The target was a protein annotated as 3-demethylubiquinone-9 3-methyltransferase, possibly a single domain of it. Its site was a largely helical surface with adjoining loops and a short stretch of strand.

Target sequence: MDSARVHNFTFNEAISFMVHCEMQEEIDYYWGKLSADPKAEQCGWLKDKYGLSWQIVPTVMEEMLRDRDKKRLARVTEAFLKMKKFDIEVLKKAYKGESGA

Starting antibody Fv: VH: DVQLQESGPSLVKPSQTLSLTCSVTGDSITDDAWSWIRKFPGNRLEYMGYVSFVDDASYNPSLKSRISITRDTSKNQYYLDLNSVTTEDTATYYCANRLLAYWGQGTLVTVSA VL: DIVLTQSPATLSVTPGNSVSLSCRASQSIIFRLHWYQQKSHESPRLLIKFANQLVSGIPSRFSGSGSGTDFTLSINSVETEDFGMYFCQQYQGSIKTFGGGTKLEIK

Modelled complex:
Amino acid sequence: MDSARVHNFTFNEAISFMVHCEMQEEIDYYWGKLSADPKAEQCGWLKDKYGLSWQIVPTVMEEMLRDRDKKRLARVTEAFLKMKKFDIEVLKKAYKGESGA
Amino acid sequence: DVQLQESGPSLVKPSQTLSLTCSVTGDSITDDAWSWIRKFPGNRLEYMGYVSFVDDASYNPSLKSRISITRDTSKNQYYLDLNSVTTEDTATYYCANRLLAYWGQGTLVTVSA
Amino acid sequence: DIVLTQSPATLSVTPGNSVSLSCRASQSIIFRLHWYQQKSHESPRLLIKFANQLVSGIPSRFSGSGSGTDFTLSINSVETEDFGMYFCQQYQGSIKTFGGGTKLEIK
């Protein structure tokens, strides 16, 4: 009995689910419903209350990351590396080369 | 305000290529992805495909290799080419953004001998 | 492809009454459903996105509900400008598909 309380099975980042989102409202919905550990929040990753990891990723960002233009790719990469939950408008501004907020 | 306007022929002969232009104003076409949708007689809507934010295209498998969607950022326009048309391609053609939130007014294209 | 089945095909209503329009998906689409209105000789107009998110500028008498496979568009106190076609559209599958539509007409 005591070992069951000590030996909880948990998930790690080698096992994760990915949610592809078309709009910010989807990202915000899944993030708000699923994220349970603020310290696990990074670059679209979150950990839920069961310890399962999720990646909440905008489809538009995946498209931007396939761009062959090194300058645009670098700006988008710099922007998303600073994020926890992805913000589509900030990613679009970085891609276009506009100053971010 | 984003506005879209379709242009092109209203009549195309079978076996020819249907070519349409969508002119976008109020936004740069580099800021979104852009779709074509058609509405058949009898009110059936069909999503045809899009040209992406990074100039890649994705198409409805039912149209296979007959369809091409391209863009010209210097003109702020994007295009539909549909090859080898038949009378079954008679429809009202719409351009729209990726999320289908902004639509053009539509253009009726009749395919007839 | 994910098939969307809309019912009824035609709905006759007296202005001032409320109605509900059904859209059923052939498999779960979670919340990935939009609702459109299309009046005669006009392009489709987005009313509801992500199953229940009212689009800015759309009257509050429109609302969306449901998830998974069963979705409803509700119009409280139908007005004369509301008559026309209503379509649902999903974006869960590899290709976006539309329902066959419901015609809302004056009784």

Numbering ran sequentially along each chain, not by an antibody scheme. Binder residues are marked heavy or light; all others are the target's. Every structure, and every verdict on binding, was computed rather than measured. Each variant was built on and compared with the parent, the best design so far.

The first variant combined heavy Phe53→Asp and light Tyr91→Lys. In CDR-H2, the phenylalanine had packed against Val60, Met64, Lys92 and Tyr95. In CDR-L3, the tyrosine had touched Glu22 and Met23 and hydrogen-bonded to Glu26. Predicted recognition of the target was poorer. The aspartate paired with Lys92 but sat near the like-charged Glu63, and the lysine touched only Glu22. Charges probably substituted badly for the two rings.

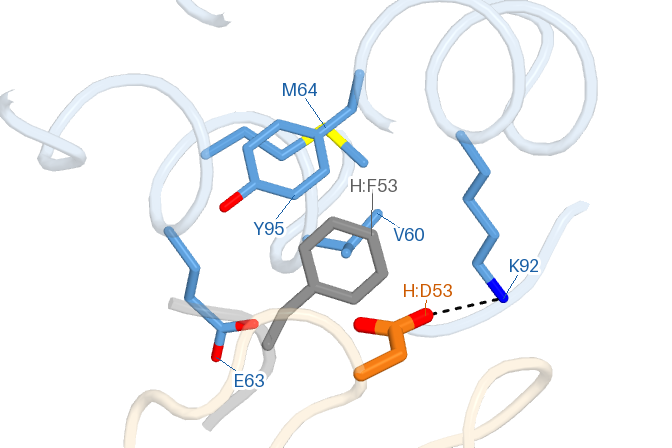
Heavy Phe53→Asp, with the old side chain gray, the new one orange, and target Val60, Glu63, Met64, Lys92 and Tyr95 blue. Only one of the repeated predictions is pictured each time, with dashes for its possible hydrogen bonds; the text follows the consensus of the predictions, so the two can differ.

Light Phe31→Tyr, at a CDR-L1 contact with Tyr29, came with light Tyr91→Met, at the Glu26 hydrogen bond. The computed call was that binding went down. The new tyrosine still met Tyr29, but the methionine reached only Glu22, making lost contact with Met23 and Glu26 the likelier cause.

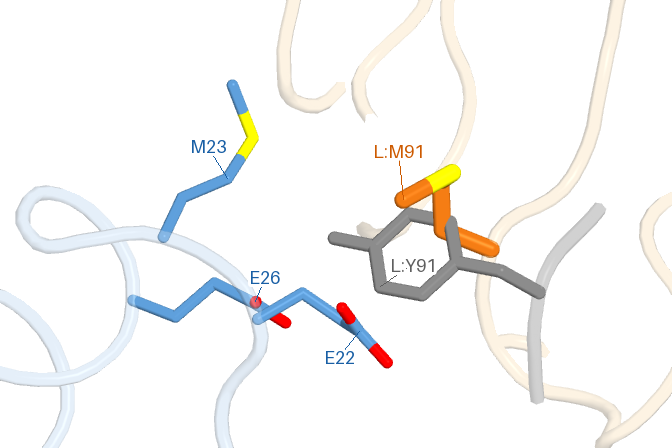
Light Tyr91→Met beside Glu22, Met23 and Glu26.

Heavy Ser52→Arg replaced a residue that grazed Glu63, while light Lys49→Gly replaced a framework residue that lay against Met23 and formed a salt bridge with Glu25. Modelled binding was greatly weakened. No reliable pose emerged, so crowding by the arginine and loss of the salt bridge remained conjectures.

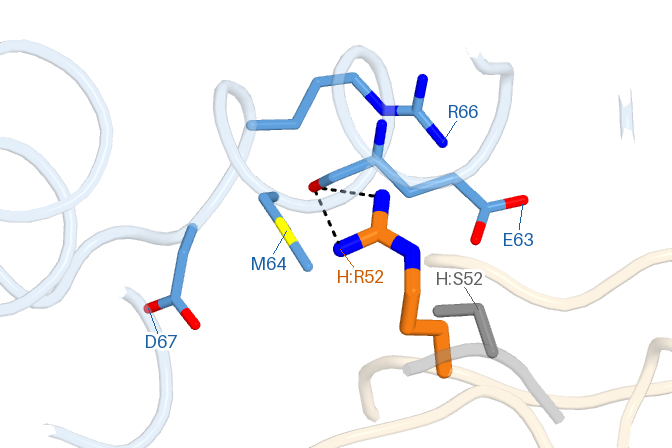
Heavy Ser52→Arg with Glu63, Met64, Arg66 and Asp67.

Heavy Phe53→Gly removed the ring beside Met64 and Tyr95. Light Arg32→Met changed a CDR-L1 residue that bonded to the His20 backbone and paired with Glu26. Together they were predicted to disfavor complex formation. The glycine only brushed Tyr95, the methionine merely rested on Glu26, and the pose shifted, plausibly because both chains had lost an anchor.

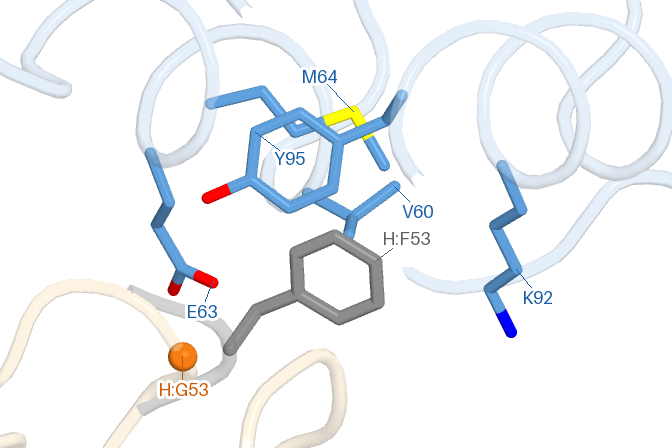
Heavy Phe53→Gly amid Val60, Glu63, Met64, Lys92 and Tyr95.

Heavy Phe53→Leu, in the same largely nonpolar patch, was paired with heavy Leu99→Asn, at a CDR-H3 contact with Glu22. Predicted recognition was intact, and the parent stayed. The new leucine packed against Glu63, Met64 and Tyr95, while the asparagine made only glancing contacts. The patch apparently accepted an aliphatic side chain.

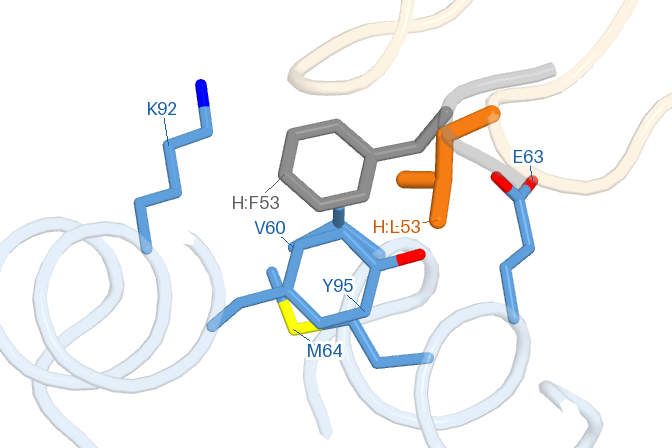
Heavy Phe53→Leu with Val60, Glu63, Met64, Lys92 and Tyr95.

Heavy Val54→Tyr enlarged a residue touching Glu63, Asp67 and Tyr95, and light Phe50→Tyr added a hydroxyl to the CDR-L2 ring against Glu26 and Tyr29. By prediction, binding fell sharply. The complex could not be placed with confidence, so no contacts explained the result; either tyrosine might have been too large.

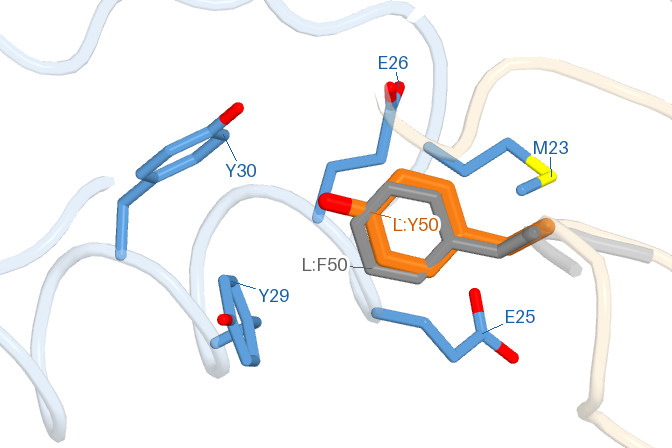
Light Phe50→Tyr near Met23, Glu25, Glu26, Tyr29 and Tyr30.

Heavy Ile29→Val altered a CDR-H1 residue with no steady target contact, and heavy Phe53→Ile revisited the Met64 and Tyr95 patch. Computed binding was essentially unchanged. The valine stayed clear of the target, and the new isoleucine met Glu63, Met64 and Tyr95, again suggesting that nonpolar bulk sufficed.

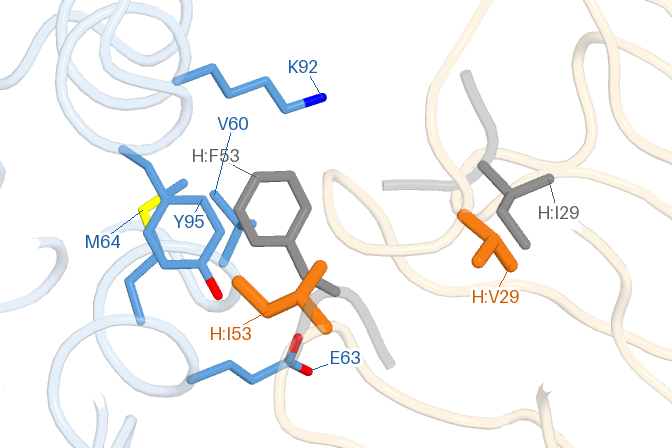
Heavy Phe53→Ile and heavy Ile29→Val, with Val60, Glu63, Met64, Lys92 and Tyr95.

Heavy Leu99→Asn, beside Glu22, returned with light Arg32→Tyr, at the link to His20 and Glu26. The pair seemed to disfavor the modelled complex. The asparagine touched Met23, and the tyrosine hydrogen-bonded to Glu26 and Tyr30. Since the asparagine had been tolerated earlier, losing the arginine's charge and backbone bond was the stronger suspect.

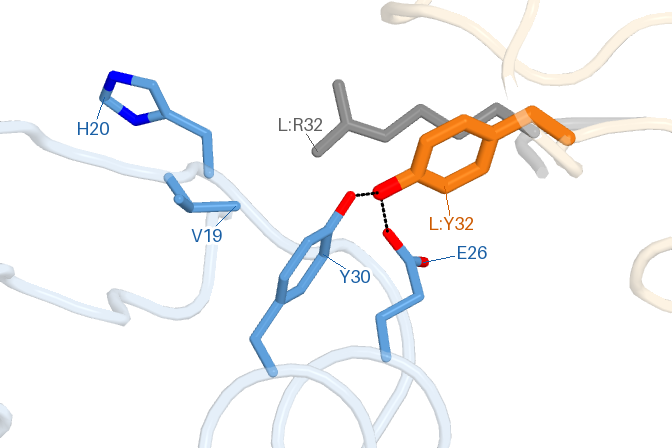
Light Arg32→Tyr among Val19, His20, Glu26 and Tyr30.

Heavy Phe53→Leu and light Phe31→Val exchanged the rings facing Tyr95 and Tyr29, respectively, for aliphatic groups. Recognition was predicted to hold. The leucine covered Val60, Met64 and Tyr95, but the valine lost Tyr29, suggesting that this contact contributed little.

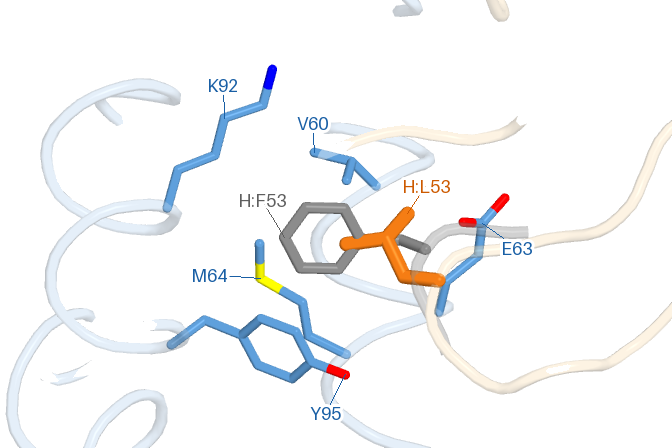
Heavy Phe53→Leu alongside Val60, Glu63, Met64, Lys92 and Tyr95.

Heavy Leu99→Gly removed the side chain against Glu22, and light Tyr91→Trp enlarged the ring against Glu22, Met23 and Glu26. The computed call was flat. The glycine scarcely reached Glu22, whereas the tryptophan kept all three contacts and the Glu26 hydrogen bond. Its indole NH presumably stood in for the hydroxyl.

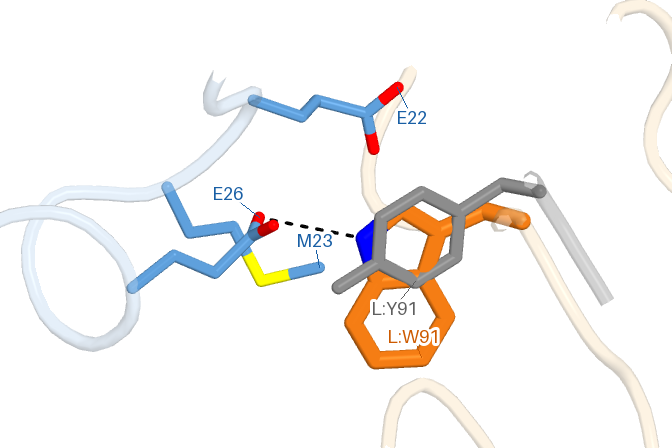
Light Tyr91→Trp with Glu22, Met23 and Glu26.

Heavy Ser52→Asn, at the marginal Glu63 contact, accompanied heavy Phe53→Ile, over Met64 and Tyr95. Predicted binding improved, and this variant became the parent. Both new residues packed against Glu63, the isoleucine retained Met64 and Tyr95, and heavy Val54 gained Arg66 while leaving Tyr95. The isoleucine had brought no gain earlier, so the asparagine's longer polar side chain may have helped, alone or through the pairing.

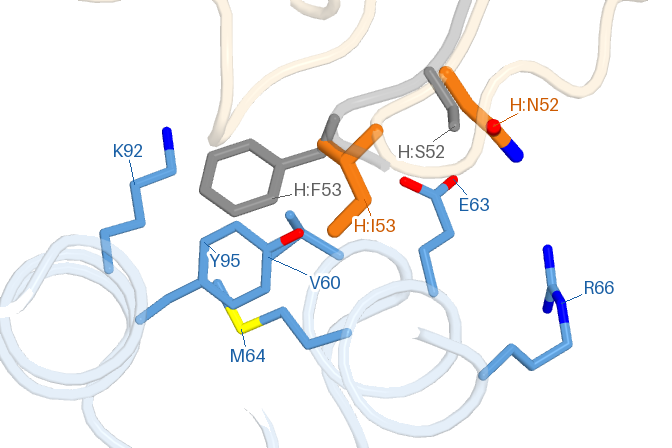
Heavy Phe53→Ile and heavy Ser52→Asn, with Val60, Glu63, Met64, Arg66, Lys92 and Tyr95.

Heavy Asp56→Gly removed the carboxylate paired with Arg66, and light Tyr91→Phe removed the hydroxyl from the Glu26 partner. Relative to the new parent, they were predicted to hinder complex formation. The glycine made no lasting contact, and the phenylalanine touched Met23 and Glu26 without a hydrogen bond. Either missing polar link could have been responsible.

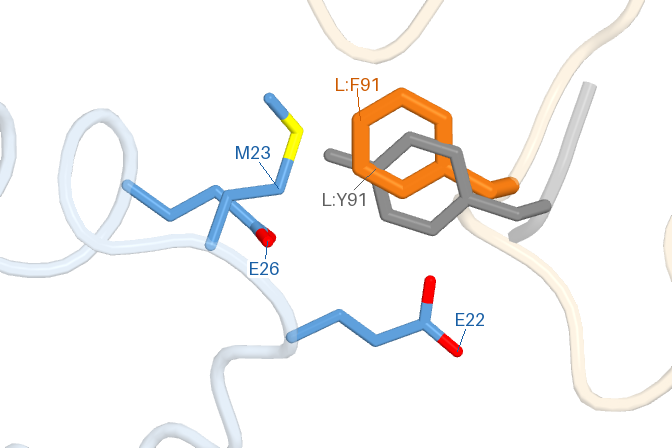
Light Tyr91→Phe facing Glu22, Met23 and Glu26.

Light Lys49→Tyr and light Phe50→Arg changed neighbors that together covered Met23, Glu25, Glu26 and Tyr29. Modelled recognition was poorer. The tyrosine kept Met23 but exchanged the Glu25 salt bridge for a hydrogen bond, and the arginine touched only Met23. Despite the nearby glutamates, moving the positive charge apparently did not repay the lost ion pair and ring packing.

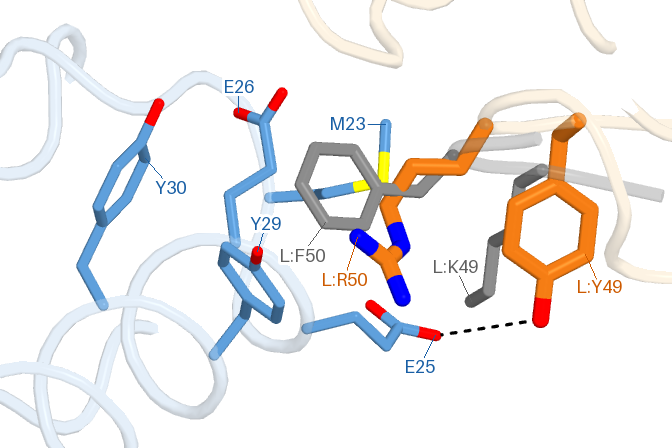
Light Phe50→Arg and light Lys49→Tyr, with Met23, Glu25, Glu26, Tyr29 and Tyr30.

In CDR-H1, heavy Ser28→Trp replaced a residue with no steady contact, and heavy Asp32→Glu lengthened one that paired with Lys92 in this parent. Expected binding stayed level. The glutamate preserved the salt bridge and the tryptophan reached Lys96, but packing against a flexible lysine probably added little.

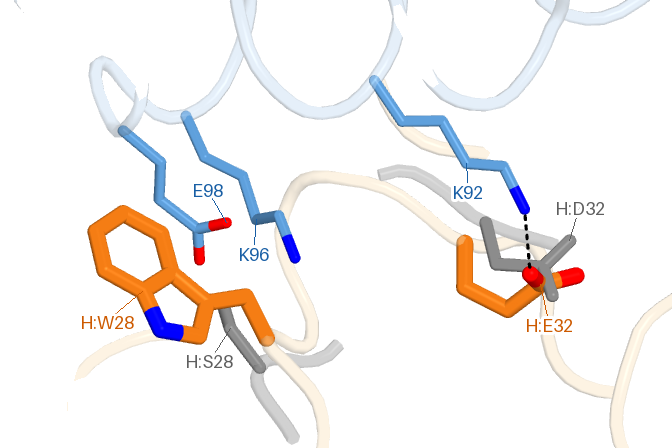
Heavy Asp32→Glu and heavy Ser28→Trp near Lys92, Lys96 and Glu98.

Heavy Asp27→Gln neutralized a CDR-H1 partner of Lys96, and light Gln53→Phe changed a CDR-L2 residue resting on Glu25. Predicted binding was about the same. The phenylalanine kept Glu25, while the new glutamine lost Lys96, perhaps harmlessly because heavy Asp31 also paired with it. The salt bridge from heavy Asp56 to Arg66 disappeared too, so it seemed dispensable here.

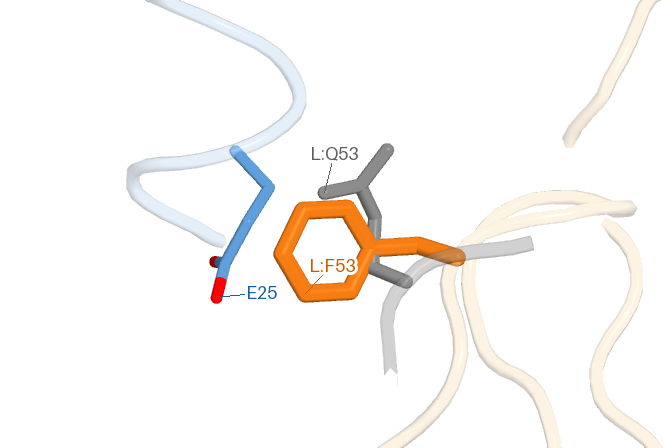
Light Gln53→Phe beside Glu25.

Heavy Asp31→Asn neutralized a CDR-H1 residue that touched Lys92 and Tyr95 and formed a salt bridge with Lys96. It came with light Phe50→Tyr, against Glu26 and Tyr29. The pair was predicted to disfavor complex formation strongly. The asparagine kept only packing against Lys96, and the tyrosine met Met23 and Glu26 but not Tyr29. Both variants carrying this tyrosine had dropped steeply, casting suspicion on its hydroxyl, although it was never tested alone.

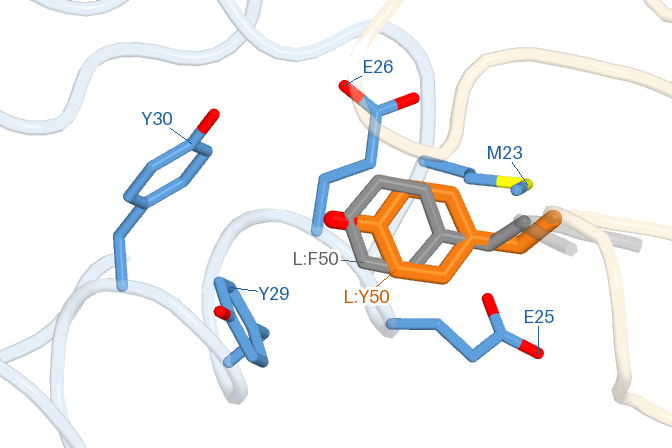
Light Phe50→Tyr with Met23, Glu25, Glu26, Tyr29 and Tyr30.

Heavy Val54→Ile, against Arg66 and Asp67, and heavy Asp56→Glu, opposite Arg66, each added one carbon. Predicted recognition was better, and the variant became the parent. The isoleucine also reached Glu63, and the glutamate maintained the salt bridge. Slightly longer side chains of the same character probably fitted more closely, though their contributions could not be separated.

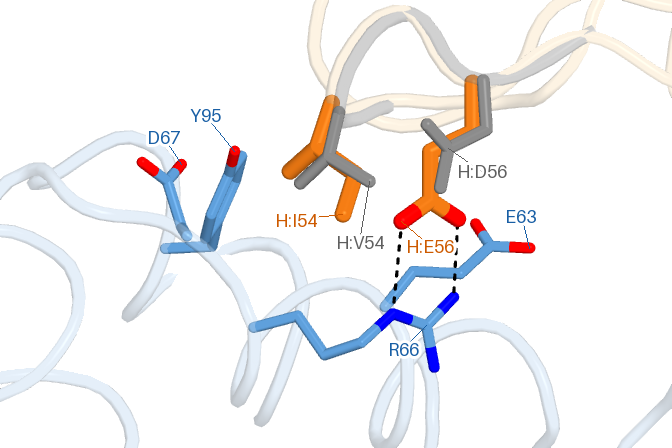
Heavy Val54→Ile and heavy Asp56→Glu, with Glu63, Arg66, Asp67 and Tyr95.

Heavy Ser58→Thr altered a CDR-H2 residue without steady contact, and light Tyr91→Val shortened the one touching Glu22 and bonding to Glu26. Computed binding went down. Neither new residue engaged the target, and light Arg32 lost its bond to His20. Removal of the tyrosine was the likelier cause.

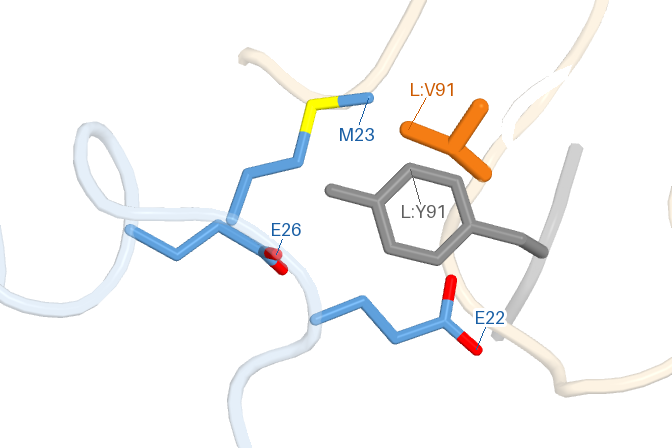
Light Tyr91→Val near Glu22, Met23 and Glu26.

The best design carried heavy Ser52→Asn, Phe53→Ile, Val54→Ile and Asp56→Glu, all in CDR-H2. It had a confidently modelled interface and was predicted to bind far better than the starting antibody.

Final sequence: VH: DVQLQESGPSLVKPSQTLSLTCSVTGDSITDDAWSWIRKFPGNRLEYMGYVNIIDEASYNPSLKSRISITRDTSKNQYYLDLNSVTTEDTATYYCANRLLAYWGQGTLVTVSA VL: DIVLTQSPATLSVTPGNSVSLSCRASQSIIFRLHWYQQKSHESPRLLIKFANQLVSGIPSRFSGSGSGTDFTLSINSVETEDFGMYFCQQYQGSIKTFGGGTKLEIK

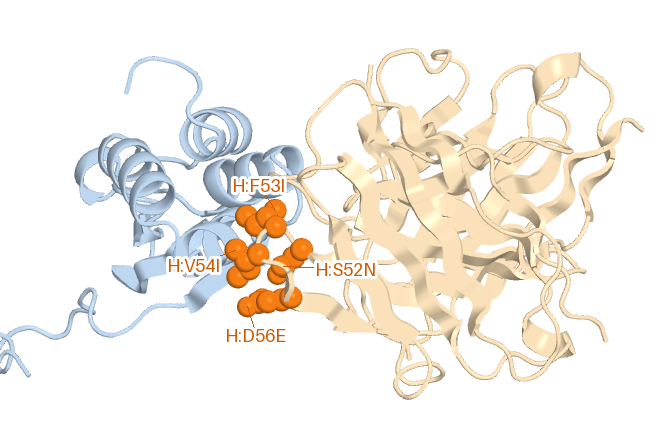
The final complex, with the target pale blue, the binder pale orange and side chains differing from the start as orange spheres.

Although replacements were always tested in pairs, the predictions favored a consistent pattern. Around Val60, Glu63, Met64, Arg66 and Tyr95, they favored asparagine at heavy 52, nonpolar bulk at heavy 53, isoleucine at heavy 54 and glutamate at heavy 56. The best design also kept heavy Asp31 against Lys96 and heavy Arg98 against Glu63, the latter never varied. On the acidic patch, they favored light Arg32 for Glu26 and the His20 backbone, light Lys49 for Glu25, phenylalanine at light 50, and an aromatic hydrogen-bond donor, tyrosine or tryptophan, at light 91. Heavy 99 and light 31 appeared more forgiving.

The predictions argued against variants that put arginine at heavy 52, aspartate or glycine at heavy 53, or tyrosine at heavy 54 or light 50. They also disfavored those that removed the charge from heavy 31, light 32 or light 49, or left light 91 without its hydrogen-bonding ring.